Interviewer: A tyrosine stands out at this site, on a helix among charged residues. It belongs to our target, a bacterial DUF86 domain-containing protein: MTNPSPLPRLTDIVEAIERIYKALGNISTFDDFKTDWQLQWIVERGVEIVSEASRHLSVELKERHPDIPWPKVAGIGNIIRHDYENVSLPIMWRLLEEYLPALEKVCRHELEVEIARRKTQQ

The starting nanobody, numbered sequentially along its chain, is: QVQLVESGGGLVQPGGSLRLSCVASGFAVDLHPMNWFRQAPGKEREFVAGVRGVKAYTYYADSVKGRFTVSRDDAKNTVYLQMNSLKPEDTGVYYCKRDPGIGGGPLWGQGTQVTVSS

Predicted starting complex, target first:
């Protein structure tokens, strides 16, 4: 039994994070985020992509990076879909604030490792 | 010990340049958004420039865009602010701020004075 390649999922995560950071611009507080519905929509979609892609990463990959709260990352997509206004905004902001840089670093590293592995197999 | 130490401030004539440094200890600068703020006498602190993410995505206040450049040296765990074409309006105390991230909550440095005067 072989696991699917992580390349598509890692790529989805990295690209979503890049787009989130571009959209955030100089916004650095929850109060500013809370009052910008267009930004909220972009971030919500990006976080949903990150959440869904993370669910398809292997247990082995996740165990290499125990500092990432993978269950929280995977769970936020469901929270967003069930709450449109008051509960999901602080949770999205916490994900952006506290975990996104570390998650990006991990996913870029794993992407590089997988690309290198495929080259030696070719 | 977790701390931020700014340096590089001083007195400069209008049109001049200064380079500020923010040396971080106790956490990795690429795992937190890192920002520069400034405070002129009698005014509130205002955002100047910042950098976030592993790829060092930078962002700027409109008032400094094109004149200031923020950068990050991950090996030295240091954030820089290159300030060119300085104006009297740029006078103030410049603070380095770590935004919350995996290494902990927000953190401010003590600030470094920048004075632009003829």
């Amino acid at each position: 039994m072989t696991n699917p390649s992580p390349l598509p999922r890692l790529t989805d995560i990295v690209e979503a994070i890049e787009r989130i950071y571009k959209a955030l611009g100089n916004i650095s507080t929850f109060d500013d985020f809370k009052t910008d519905w267009q930004l909220q929509w972009i971030v919500e979609r990006g976080v949903e992509i990150v959440s869904e892609a993370s669910r398809h990463l292997s247990v082995e990959l996740k165990e290499r990076h125990p500092d990432i709260p993978w269950p929280k990352v995977a769970g936020i997509g469901n929270i967003i879909r069930h709450d449109y206004e008051n509960v999901s905004l602080p949770i999205m902001w916490r994900l952006l604030e506290e975990y996104l840089p570390a998650l990006e670093k991990v996913c870029r590293h794993e992407l590089e490792v997988e690309i290198a592995r495929r080259k030696t197999q070719q | 010990q977790v701390q931020l130490v700014e340096s590089g401030g001083g007195l400069v004539q209008p049109g001049g340049s200064l380079r500020l440094s923010c040396v971080a200890s106790g956490f990795a600068v690429d795992l937190h958004p890192m920002n520069w703020f400034r405070q002129a006498p009698g005014k509130e602190r205002e955002f100047v420039a910042g950098v976030r993410g592993v790829k060092a995505y930078t962002y700027y206040a409109d008032s400094v865009k094109g004149r200031f450049t923020v950068s990050r040296d991950d090996a030295k765990n240091t954030v820089y602010l290159q300030m060119n074409s300085l104006k009297p309006e740029d006078t103030g105390v410049y603070y380095c701020k770590r935004d919350p991230g995996i290494g902990g909550g927000p953190l401010w440095g003590q600030g470094t004075q920048v004075t632009v005067s003829s």

What kind of evidence do we have?

Designer: Every structure and binding effect here comes from calculation, with nothing measured. Each mutant is compared with the working design, the best so far.

Interviewer: What does L31→F in CDR1 do?

Designer: Computed binding goes down sharply. The leucine rests against the target's A102 and K105, whereas phenylalanine leaves no reliable pose. This design may accommodate the ring poorly.

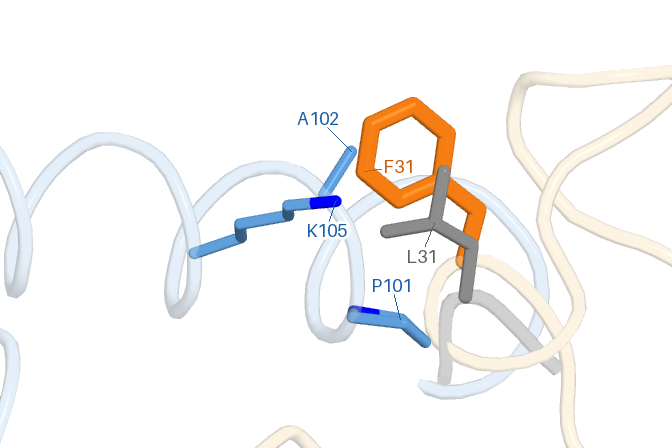
L31→F near target P101, A102 and K105, with the old side chain gray, the new one orange and the target blue. Each close-up shows one of several predicted models, with close polar atoms joined by dashes; the text goes by what most predictions agree on, which may be fewer bonds.

Interviewer: And next door, D30→S?

Designer: It scores far below the working design. Aspartate forms a salt bridge with the target's K105, which neutral serine cannot replace. The pose becomes uncertain, suggesting that the charge pair helps position CDR1.

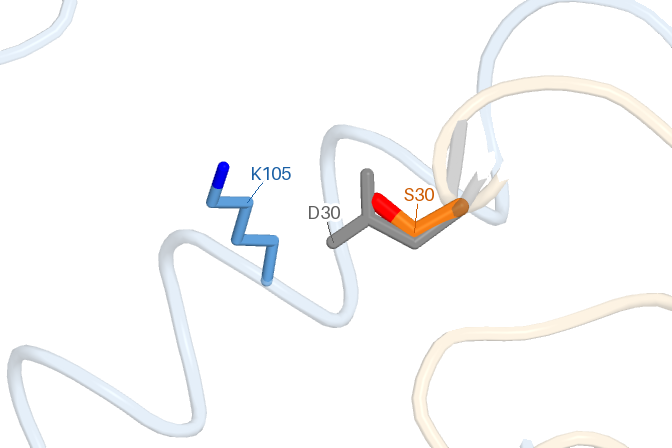
D30→S beside target K105.

Interviewer: How about I102→V in CDR3?

Designer: The score is essentially unchanged. The shorter valine loses contact with the target's D67 and A102 but keeps the backbone hydrogen bond to E98, which may matter more. Isoleucine stays.

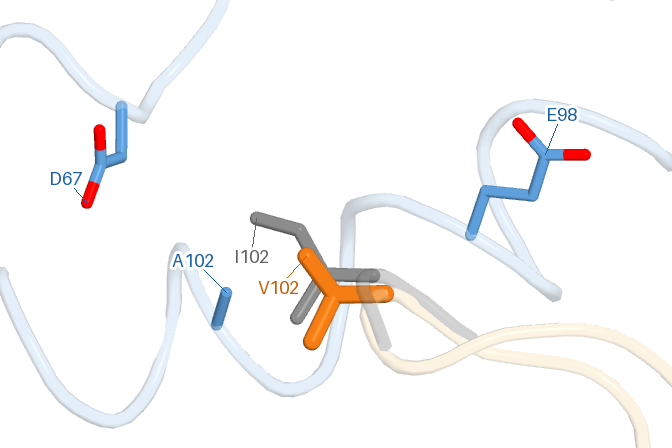
I102→V with target D67, E98 and A102.

Interviewer: G101→T, in the same loop?

Designer: That is predicted to destabilize the complex severely. Glycine only grazes the target's E97 and E98, yet threonine yields no dependable pose. The loop may need glycine's backbone freedom.

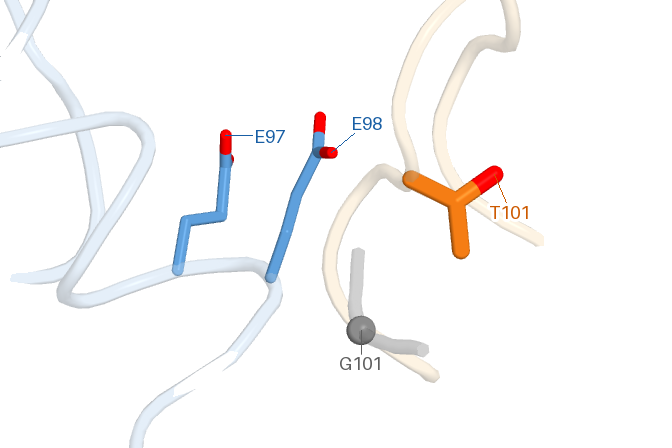
G101→T laid onto the earlier pose, near target E97 and E98.

Interviewer: What about R52→I/P100→R, spanning CDR2 and CDR3?

Designer: The mutant is far inferior by the score, and its placement is unresolved. Arginine 52 lies against the target's Y21 and L24 and hydrogen-bonds to the backbone of G25 and I27, something isoleucine's side chain cannot do. Proline 100 touches the target's E97. Either replacement could be responsible.

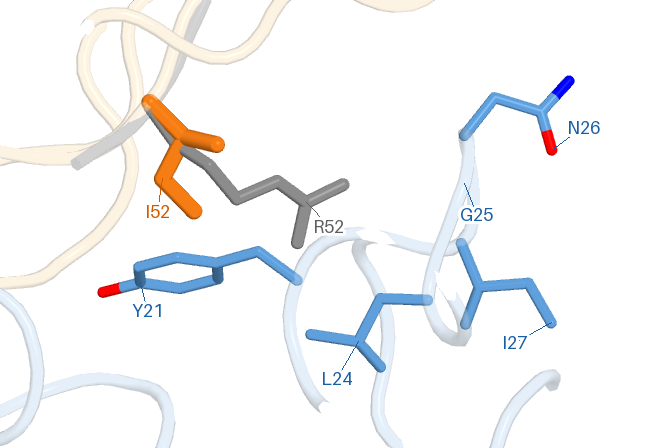
R52→I laid onto the earlier pose, with target Y21, L24, G25 and I27.

Interviewer: And L31→N/V54→I?

Designer: Computed binding goes down, with no trustworthy pose. Asparagine puts a polar group where leucine meets the target's A102 and K105. Isoleucine enlarges a CDR2 valine that nestles against the target's E104, K105 and R108 and makes a backbone hydrogen bond to E104. Their effects cannot be separated.

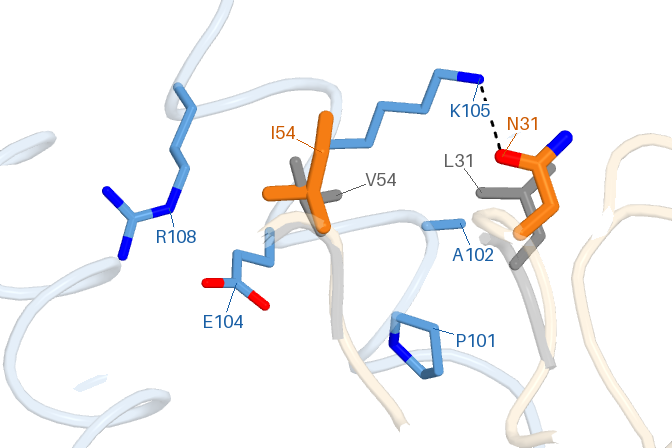
L31→N/V54→I near target A102, E104, K105 and R108.

Interviewer: What happens with L31→Y?

Designer: It is predicted to weaken binding greatly. As with phenylalanine, leucine's fit against the target's A102 and K105 gives way to an uncertain pose, so the cause is hard to locate.

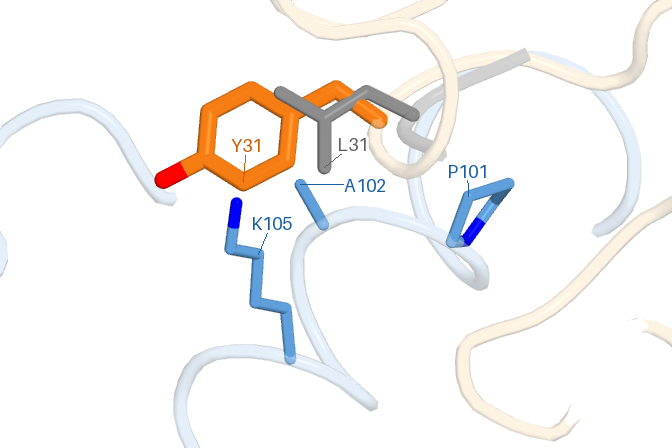
L31→Y near target P101, A102 and K105.

Interviewer: And G101→N?

Designer: This scores far below the working design, and no convincing pose emerges. Asparagine could in principle hydrogen-bond to the target's nearby E97 or E98, but losing glycine's compactness and flexibility seems to cost more.

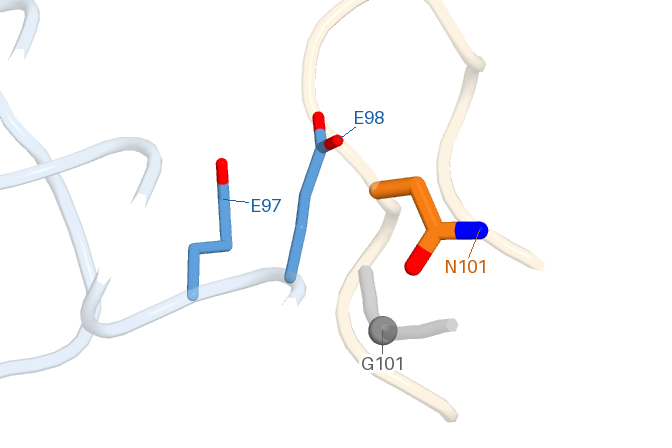
G101→N laid onto the earlier pose, near target E97 and E98.

Interviewer: Further along CDR3, G104→A?

Designer: Computed binding goes up, making this the working design. Neither residue touches the target consistently, but the neighbors shift. The binder's P100 gains target E98, and its I102 trades target A102 for I68 and Y99, while its Y59 loses target G25. Alanine may restrict the loop to a useful shape.

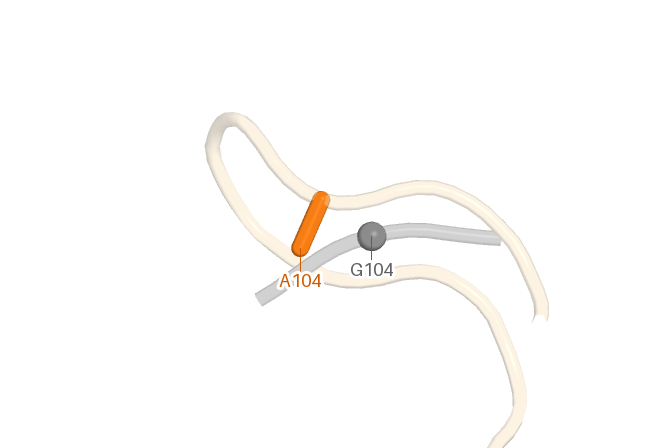
G104→A, with no target residue close enough to draw.

Interviewer: What does D30→G/Y57→T give?

Designer: It is predicted to destabilize the complex badly, leaving the pose in doubt. Glycine removes the salt bridge to the target's K105, and threonine removes a CDR2 ring lying against the target's Y21 and K22. The first loss echoes the serine mutant, but both may contribute.

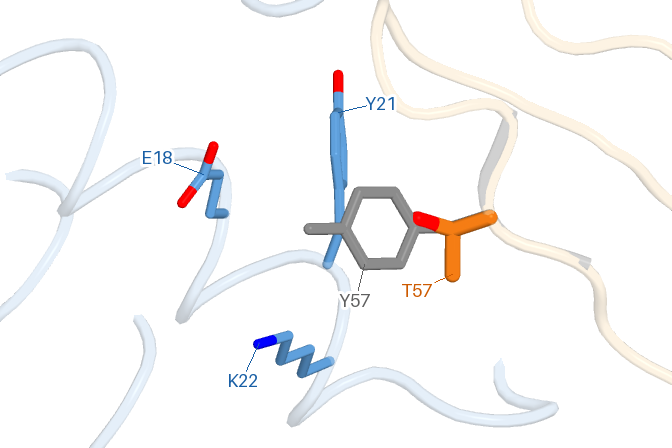
Y57→T laid onto the earlier pose, with target E18, Y21 and K22.

Interviewer: Y59→W, also in CDR2?

Designer: It is inferior by the score. Tyrosine contacts the target's N26 and S28, while the larger tryptophan turns to Y21 and G25. Despite some gains elsewhere, the binder's Y60 loses its backbone hydrogen bond to target N26, and CDR1 loses some packing. The bulk may shift the nanobody's seating.

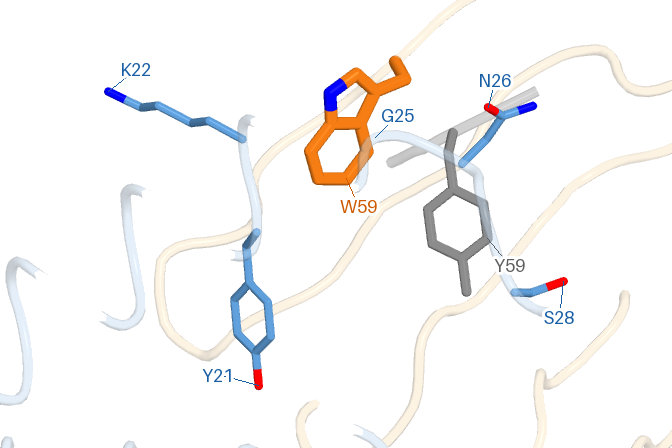
Y59→W with target Y21, G25, N26 and S28.

Interviewer: And Y57→L?

Designer: This is predicted to strengthen binding and is carried forward. Leucine keeps the target's Y21 and K22 and adds E18, so a ring appears unnecessary here. Across the interface, the binder's L31 moves from target A102 and K105 to P101, which makes the gain hard to assign to one contact.

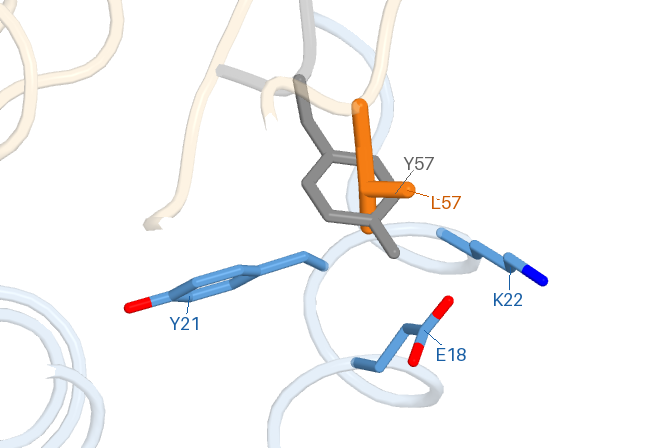
Y57→L with target E18, Y21 and K22.

Interviewer: What about L57→Y/D99→N?

Designer: It scores above the working design and takes its place. Tyrosine gives up the target's E18, and the binder's L31 returns to target A102 and K105. In CDR3, aspartate 99 only brushes the target's S28, whereas asparagine hydrogen-bonds to E97. With tyrosine restored, this differs from the lower-scoring G104→A design only by D99→N, which isolates that replacement's benefit. A neutral hydrogen-bond donor probably suits the glutamate better than another negative charge.

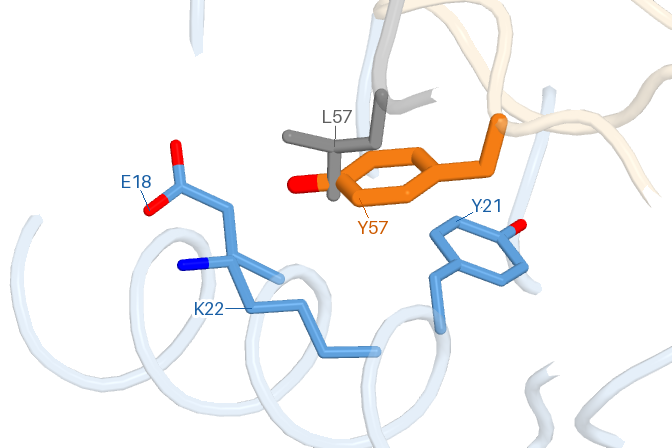
L57→Y with target E18, Y21 and K22.

Interviewer: Back in CDR1, P33→F?

Designer: The mutant is superior by the score and becomes the working design. Proline scarcely reaches the target's E97 and P101. Phenylalanine contacts both, plus Y21, L24 and L96, apparently filling a largely hydrophobic hollow between helices. The binder's R52 also switches one hydrogen bond from the backbone of target I27 to that of Y21.

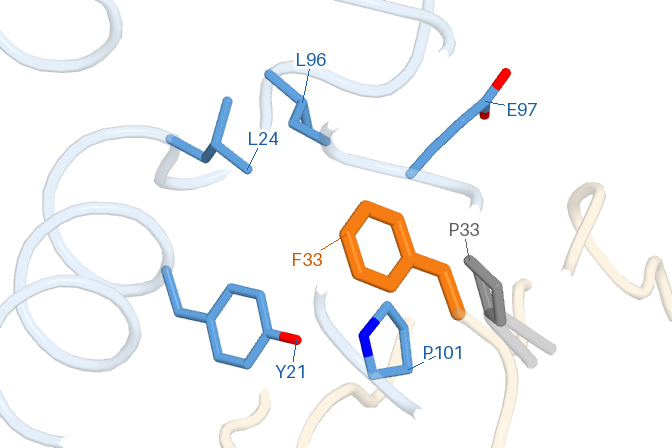
P33→F with target Y21, L24, L96, E97 and P101.

Interviewer: And N99→H/G101→F?

Designer: Computed binding goes down steeply. Histidine keeps the hydrogen bond to the target's E97, and phenylalanine leans on E98. However, the binder's I102 loses both its backbone bond to target E98 and its contact with I68. The other glycine 101 mutants make phenylalanine the likelier cause, though this pair cannot prove it.

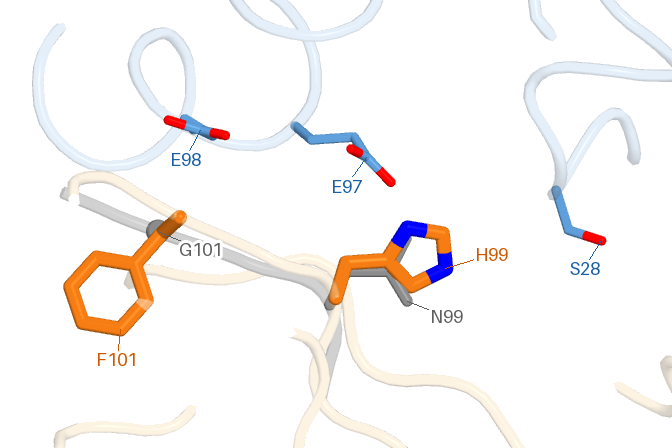
N99→H/G101→F with target S28, E97 and E98.

Interviewer: What does L31→Y do in this background?

Designer: The score hardly moves, so leucine stays. Tyrosine touches the same target residues, A102 and K105, while the binder's F33 loses target L24 and several CDR2 contacts rearrange. The earlier penalty evidently depends on context. Perhaps the improved interface now holds the pose well enough to tolerate a ring.

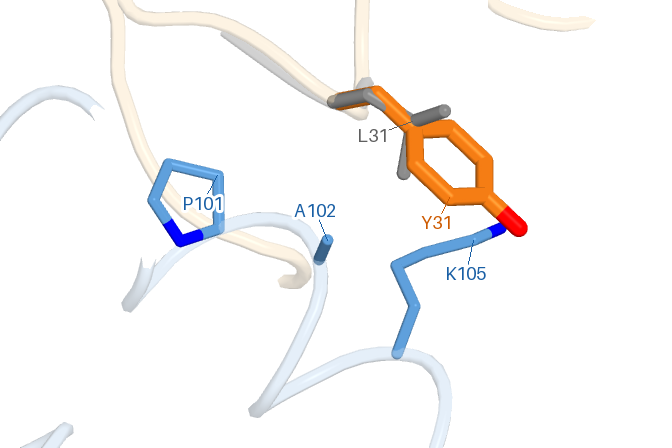
L31→Y with target P101, A102 and K105.

Interviewer: Which design comes out best overall?

Designer: The one carrying P33→F/D99→N/G104→A, which scores far above the start and has a confidently predicted interface: QVQLVESGGGLVQPGGSLRLSCVASGFAVDLHFMNWFRQAPGKEREFVAGVRGVKAYTYYADSVKGRFTVSRDDAKNTVYLQMNSLKPEDTGVYYCKRNPGIGAGPLWGQGTQVTVSS

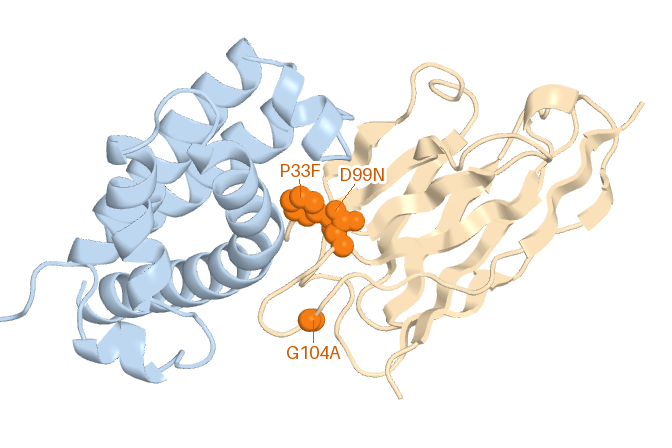
The final complex, with the target pale blue, the binder pale orange and side chains differing from the start as orange spheres.

Interviewer: So what does this target want from a binder?

Designer: The predictions favor an aromatic side chain at binder position 33, against the target's Y21, L24 and L96, a neutral donor at 99 for the target's E97, and an acid at 30 for its K105. Binder R52 and V54 supply hydrogen bonds and packing, though neither is tested alone. Position 57 accepts leucine or tyrosine, and 102 isoleucine or valine, while leucine is the dependable choice at 31.

In CDR3, the predictions favor alanine at 104 and glycine at 101, with the backbone bond from 102 to the target's E98 intact. They argue against any of the tested side chains at 101, tryptophan at 59, and a negative charge at 99.